Designing a minibinder for a MarR family regulator

The target is a MarR family transcriptional regulator from Gammaproteobacteria.

Target sequence: MLDLKNTTTQQTAMEAFFFGYQAFTAKADEMLARRGLSRVHHRILFFIAKYPGLSMKELLGYLGVSKQALNTPLRQLLEMNLVQSLAAEDDKRKRLLGFTAEGAKLEQALRREQAKLLQRAFSEAGETAVSGWLQVNQTLHNSASEG

Starting binder sequence: GKIYSKEEVKQLGKEVVQKVIDFKNGKITKEEALAAAKKVMNQLINAKKITMEIIMLLFKIDRLIDYLNMQ

Co-folded model of the target and the binder:
């Protein structure tokens, strides 16, 4: 019987979060590292994929980082021709972010590897476990967004 | 894998923090600080027994690596 206030249960959960996340990102981290890229670049690629035509202001908001912290990794993606910056039609000073063909290929490859891992894990764990995992993670996310 | 004492884990943590400080002070490169942090993370991930001290340090090192990558 699981006691949610038990410190051993909490330690097991912390271990599961850490090692589960490392396993989840391992192949993607390897693919990024071959190009001199890291998880921060992956986060940028993720939001550009999710929100085509994303503005710089919106990207900063989604990442929750300062403009200063974003400048270097974003510049690297632009210089590597993985992301492109285009002027908005209604405001030439507003910059919108999108993929190049190569950036889209990279993001799709990263997404495909992570989807394979999730599919195997979900199949082995079963529907009840996946539903519980989603509920716990959504609860954590809601708390962080409201704070 | 090795079994780490509480004192050994604490010392490894101090070494990683010192490397980040050395980078901030211009004494070593970002790449050197990253390599040191990743080395310690790999050592602890491969520990024979994962203690609470190890897991807490792993979370801290992960944040330090993320910080370094943004520099």
């Amino acid at each position: 019987m699981l006691d949610l206030k038990n410190t051993t249960t909490q330690q097991t959960a912390m271990e599961a979060f850490f090692f589960g996340y490392q396993a989840f990102t391992a192949k993607a981290d390897e693919m990024l590292a071959r190009r001199g890229l890291s998880r921060v670049h992956h986060r940028i690629l993720f939001f550009i994929a999710k929100y085509p035509g994303l503005s710089m202001k919106e990207l900063l908001g989604y990442l929750g980082v300062s403009k200063q912290a974003l400048n270097t990794p974003l510049r690297q993606l632009l210089e590597m021709n993985l992301v492109q910056s285009l002027a908005a039609e209604d405001d030439k000073r507003k910059r919108l972010l999108g993929f190049t063909a190569e950036g889209a290929k990279l993001e799709q490859a990263l997404r495909r590897e992570q989807a394979k891992l999730l599919q195997r894990a979900f199949s082995e764990a079963g529907e009840t476990a996946v539903s519980g995992w989603l509920q716990v993670n959504q609860t954590l996310h809601n708390s962080a967004s409201e704070g | 894998g090795k079994i780490y004492s509480k004192e050994e884990v604490k010392q490894l943590g101090k070494e990683v923090v010192q490397k980040v400080i050395d980078f901030k002070n211009g004494k070593i490169t970002k790449e050197e600080a990253l390599a040191a942090a990743k080395k310690v993370m790999n050592q602890l991930i491969n520990a024979k027994k994962i203690t609470m001290e190890i897991i807490m340090l792993l979370f801290k090192i992960d944040r330090l690596i993320d910080y370094l990558n943004m520099q």

Structures and outcomes alike are computational: a prediction of the interface, not an assay, decides each verdict.

What does I45V+L58F+F59W do to the starting binder, our first reference? The variant underperforms badly in silico and is dropped. In the reference, I45 on helix 2 and L58 and F59 on helix 3 all touch the target's F18, whereas the variant cannot be placed reliably. Two larger rings may crowd that spot while valine withdraws from it, but this step cannot separate the three effects.

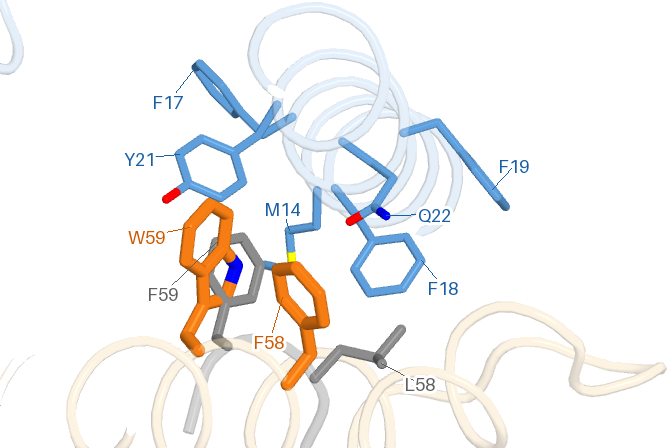
L58F+F59W, with old side chains in gray, new ones in orange, and target residues M14, F17, F18, F19, Y21 and Q22 in blue. Here and below, any dashes link polar atoms that lie close in one sampled model; the text counts only contacts that most of the models share.

How does L58I fare alone? It is predicted to be strongly deleterious. The leucine rests against the target's F18, and with isoleucine no dependable binding mode emerges. The two are equal in size and both hydrophobic, so shape is a likely issue: isoleucine branches closer to the backbone.

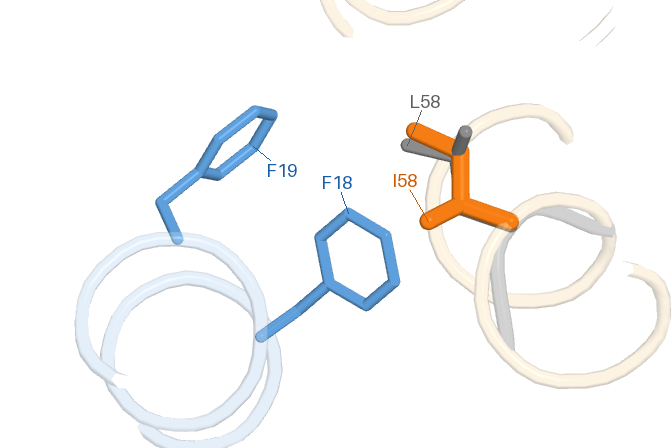
L58I overlaid on the reference pose, beside target F18 and F19.

And F59W by itself? This mutation is predicted to be neutral, so the reference keeps F59. Phenylalanine contacts the target's M14 and F18, while tryptophan lies against F17, F18 and Y21. There seems to be room for a larger ring, which points to I45V, L58F or the combination as the trouble in the first step.

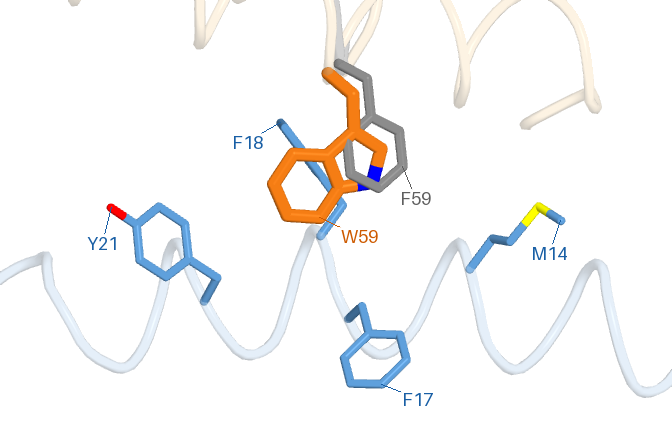
F59W among target residues M14, F17, F18 and Y21.

What about N69Y, near the end of helix 3? The computed result is about the same, and the mutation is left behind. Asparagine touches the target's S38, and tyrosine reaches V40 as well. An added contact does not necessarily make a better design.

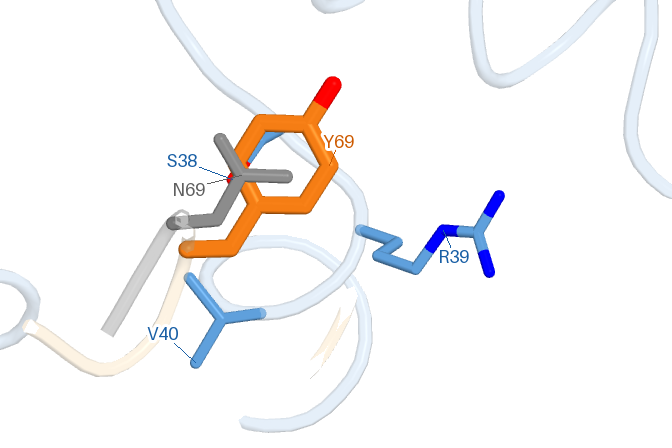
N69Y next to target S38, R39 and V40.

Does T51L, in the loop before helix 3, make a difference? It performs on a par with the reference in silico and is not adopted. Threonine only grazes the target's Q11, and leucine finds no lasting partner, so its extra hydrophobic surface apparently goes unused.

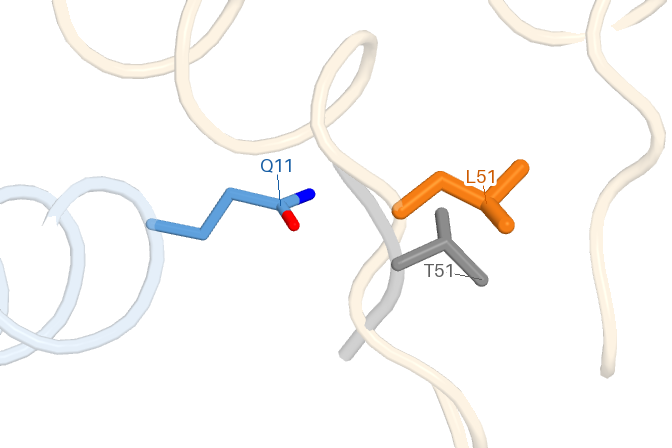
T51L near target Q11.

What happens with L58V? It is computed to be highly unfavorable. Where leucine meets the target's F18, valine leaves the binder without a convincing placement. Valine is shorter, branches early like isoleucine and is less at home in a helix, so both single mutations suggest that this position depends on leucine's particular geometry.

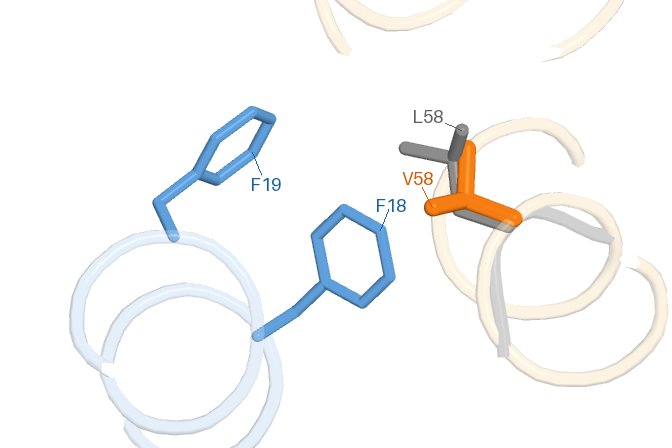
L58V superimposed on the reference pose, with target F18 and F19.

How does the pair T51S+M56W compare? The prediction is neutral, and the reference stands. Serine gives up the loop's faint touch on the target's Q11, while tryptophan on helix 3 turns a glancing contact with the target's M14 into real packing. Either both changes matter little or they offset each other.

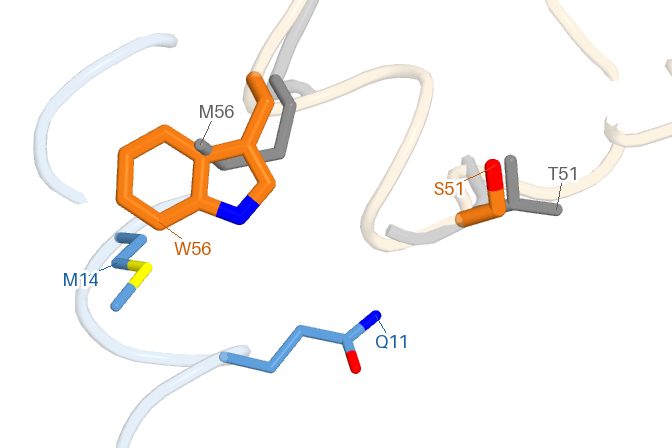
T51S+M56W with target Q11 and M14.

What is the effect of I55T on helix 3? The variant falls far short of the reference in silico. Isoleucine sits against the target's M14 and E15, but with threonine the modelled complex becomes uncertain. Threonine keeps the branching while losing carbon and adding a hydroxyl, which suggests that this site needs a substantial nonpolar side chain.

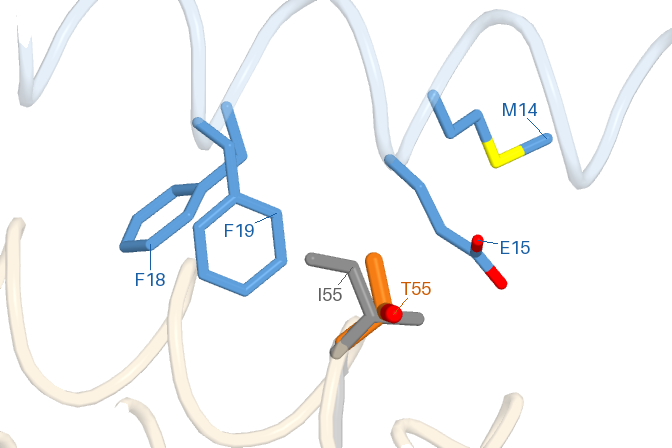
I55T facing target M14, E15, F18 and F19.

Where does L58W+D66Q+Q71R lead? The combination is predicted to be severely deleterious. In the reference, L58 meets the target's F18, D66 forms a salt bridge with its R43, and the terminal Q71 brushes its T72. The variant has no trustworthy pose. Replacing L58 is already suspect, and neutral glutamine cannot keep the charge pair, but the blame cannot be assigned to one mutation.

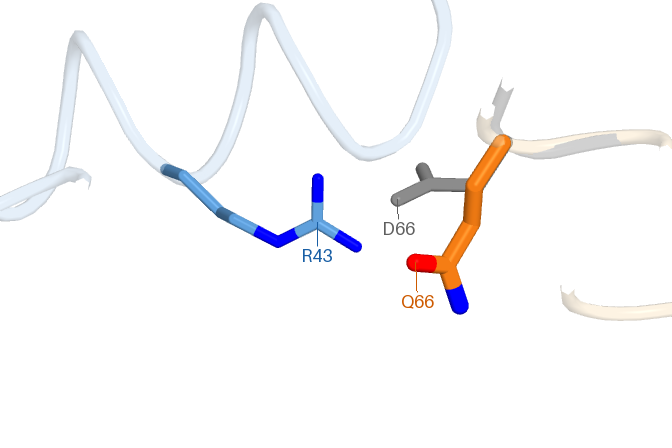
D66Q laid over the reference pose, opposite target R43.

Does V17I on helix 1 change anything? It is computed to be neutral and is not kept. Neither valine nor isoleucine holds a contact with the target, and the binder seems simply to accommodate the extra carbon.

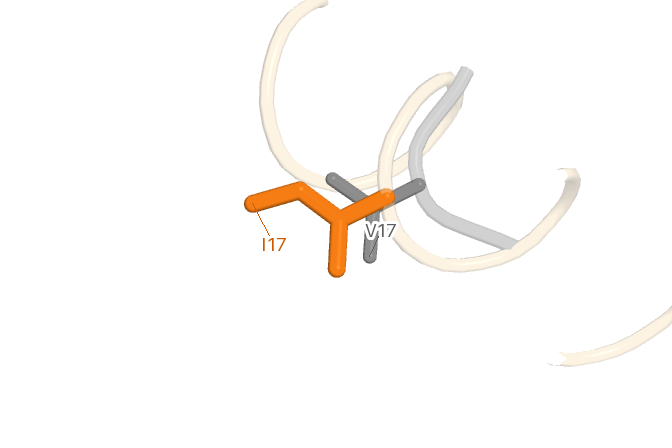
V17I, with no target residue close enough to draw.

What comes of I50K, in the loop between helices 2 and 3? It outperforms the starting design in silico and becomes the reference. Lysine touches the same target residues as isoleucine, E15 and F19. Its long carbon chain can lie against a ring, and its positive tip may complement E15, although no salt bridge is seen. Packing also shifts elsewhere: the binder's F59 picks up the target's F17, while the binder's M41 and I45 lose touch with F18. The gain may therefore not be purely local.

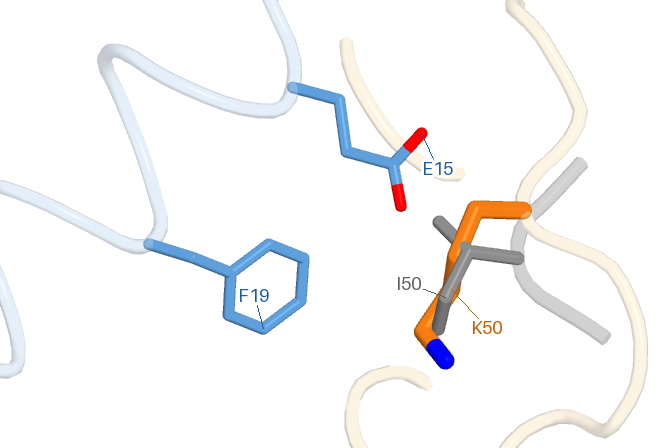
I50K alongside target E15 and F19.

With K50 in place, how does M70H do at the end of helix 3? It is computed to be strongly unfavorable, so methionine stays. M70 spans the target's V40 and V65, whereas histidine keeps V40 and trades V65 for A69. In this setting, a flexible nonpolar chain may suit the two valines better than a rigid polar ring.

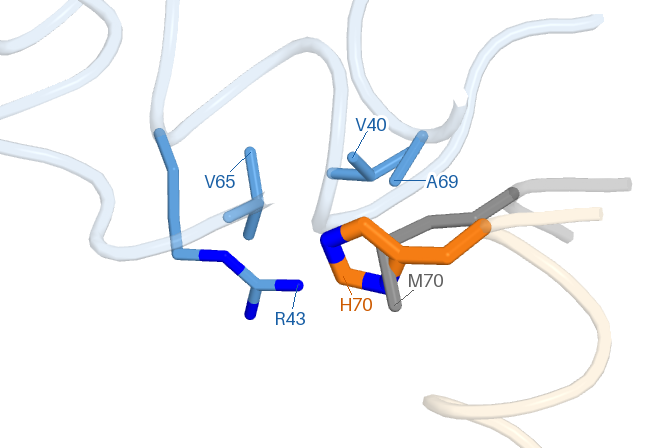
M70H with target V40, R43, V65 and A69.

What does F59Y+M70L bring? The pair underperforms the reference in silico and is set aside. Tyrosine makes hydrogen bonds to the backbone of the target's M14 and F18, and its packing moves from F17 and F18 to M14 and F18. Leucine holds the target's V40 but misses V65. The cost could lie in that shorter reach or in burying a hydroxyl, and the new hydrogen bonds do not make up for it.

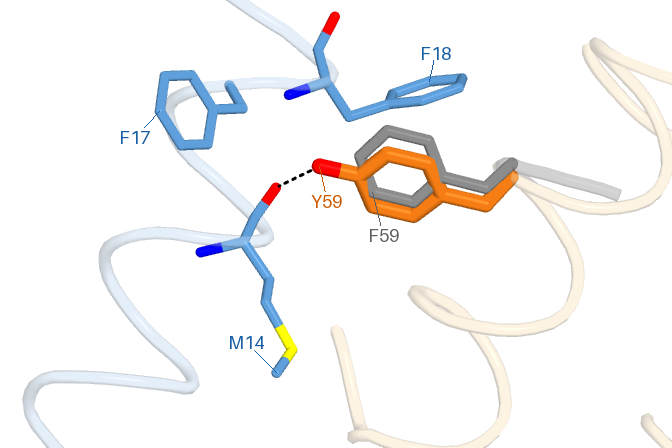
F59Y beside target M14, F17 and F18.

How do the neighboring mutations N69V+M70N fare? Together they are predicted to be highly deleterious. The original residues cover the target's S38, V40 and V65, and the variant cannot be docked with any certainty. Asparagine is a short, polar partner for valines, and neither new residue favors a helix, so packing and local structure could both suffer.

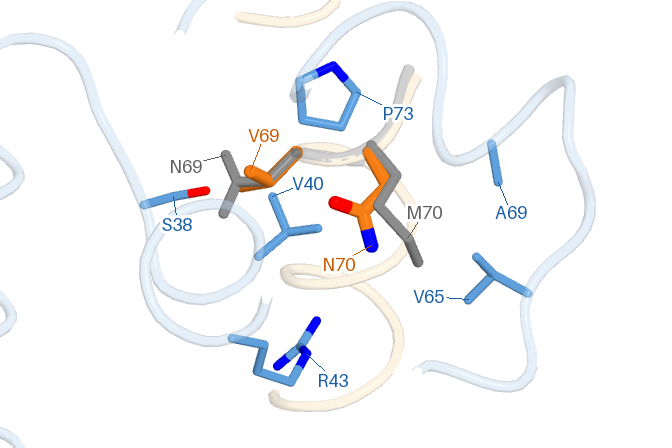
N69V+M70N mapped onto the reference pose, near target S38, V40, R43, V65, A69 and P73.

What about I21K+I55L, on helices 1 and 3? This step is predicted to be beneficial, and both mutations join K50 in the reference. Position 21 has no regular contact with the target before or after. At 55, leucine keeps the target's E15 and exchanges M14 for Q11, while the binder's M56 now settles against M14. That rearrangement is a plausible source of the gain, though an indirect contribution from K21 cannot be excluded.

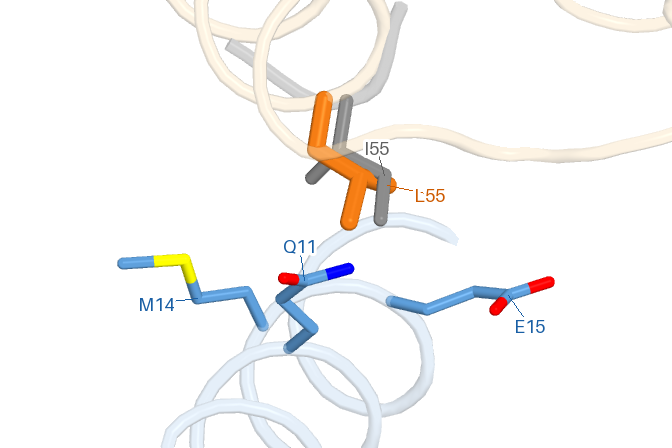
I55L with target Q11, M14 and E15.

How does this reference respond to R63G+M70H? The variant underperforms by a wide margin in silico and is discarded. M70 here touches the target's V40, V65 and A69, of which histidine retains only V40. Position 63 has no stable target partner either way, but a mid-helix glycine may loosen helix 3. The binder's M41 regains the target's F18, without rescuing the design.

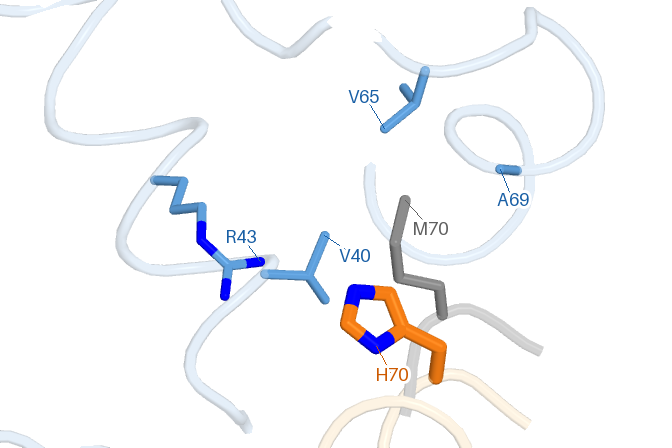
M70H near target V40, R43, V65 and A69.

What does N69G+M70H+Q71Y do at the binder's C-terminus? It is computed to be favorable, and all three mutations enter the reference. Packing between N69 and the target's S38 gives way to a backbone hydrogen bond from G69. Histidine touches the target's V40 and A69 but loses V65, and tyrosine, like glutamine before it, only skims T72. M70H alone has the same histidine contacts and does much worse on an earlier reference, so those contacts do not explain the gain. Glycine may let the helix end settle differently, but no variant isolates its role.

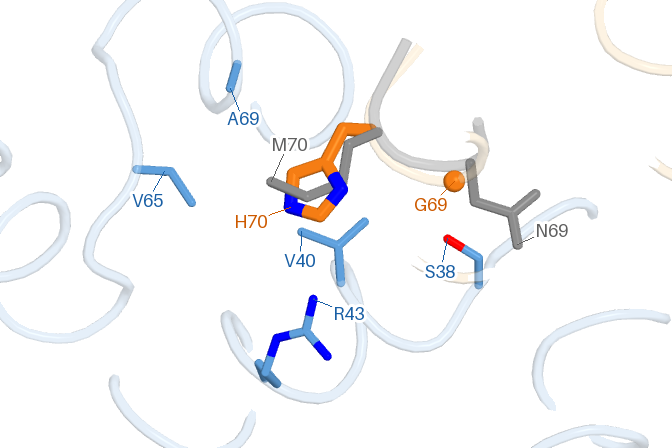
N69G+M70H among target S38, V40, R43, V65 and A69.

What follows from I45L+H70F+Y71L? The set is predicted to be strongly deleterious, and the reference is unchanged. Position 45 touches the target's F19 as before. Phenylalanine keeps the target's V40 and swaps A69 for V65, L71 loses the light touch on T72, and the hydrogen bond from the binder's G69 to S38 disappears. Losing that bond may matter, though any of the three mutations could contribute. Reaching V65 is evidently not enough.

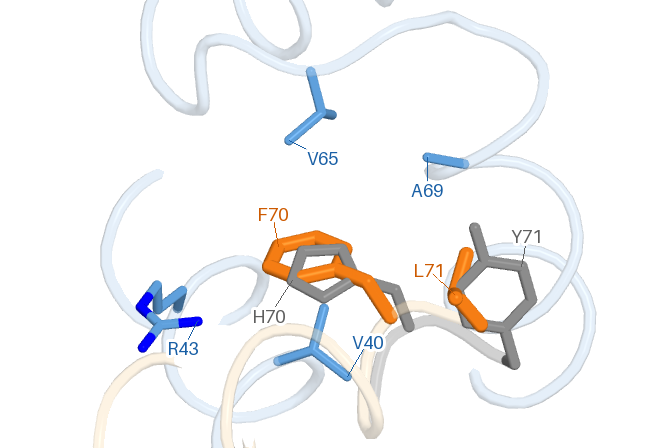
H70F+Y71L with target V40, R43, V65 and A69.

The best design overall carries I21K+I50K+I55L+N69G+M70H+Q71Y. It far outperforms the start in silico, and its interface is predicted with confidence.

Final binder sequence: GKIYSKEEVKQLGKEVVQKVKDFKNGKITKEEALAAAKKVMNQLINAKKKTMEILMLLFKIDRLIDYLGHY

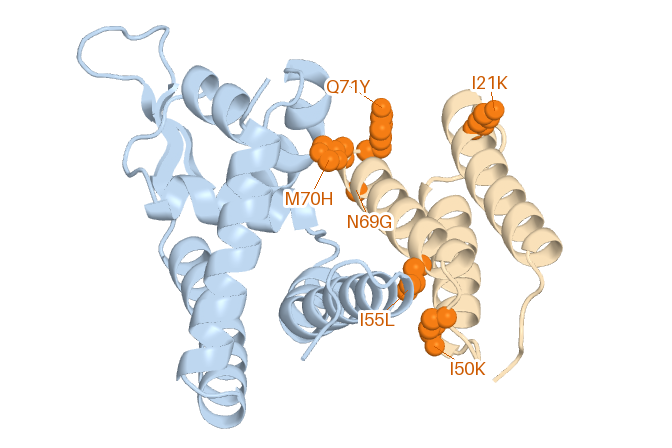
The final complex, with the target in pale blue, the binder in pale orange, and side chains that differ from the start as orange spheres.

For this target, the predictions favor a largely nonpolar surface against the helix bearing M14, F17, F18 and F19, supplied by the binder's M41, I45, M52, L55, L58 and F59. Position 58 is best left as leucine, since every variant that replaces it does far worse. Position 55 suits leucine or isoleucine rather than threonine, and 59 accepts phenylalanine or tryptophan. At 50, beside the target's E15, lysine is preferred to isoleucine.

Further along helix 3, the favored design pairs the acidic D62 and D66 with the target's R39 and R43, and D62 also hydrogen bonds to its Q22, although neither aspartate is tested alone. Against the target's S38 and V40, the binder's last residues are best treated as a unit: methionine is favored at 70 alongside N69, and histidine comes out ahead only with G69 and Y71. The predictions give little reason to add bulk at binder positions 51, 56 or 69. They argue against early branching at 58, a small polar residue at 55, and changing 70 without regard to its neighbors.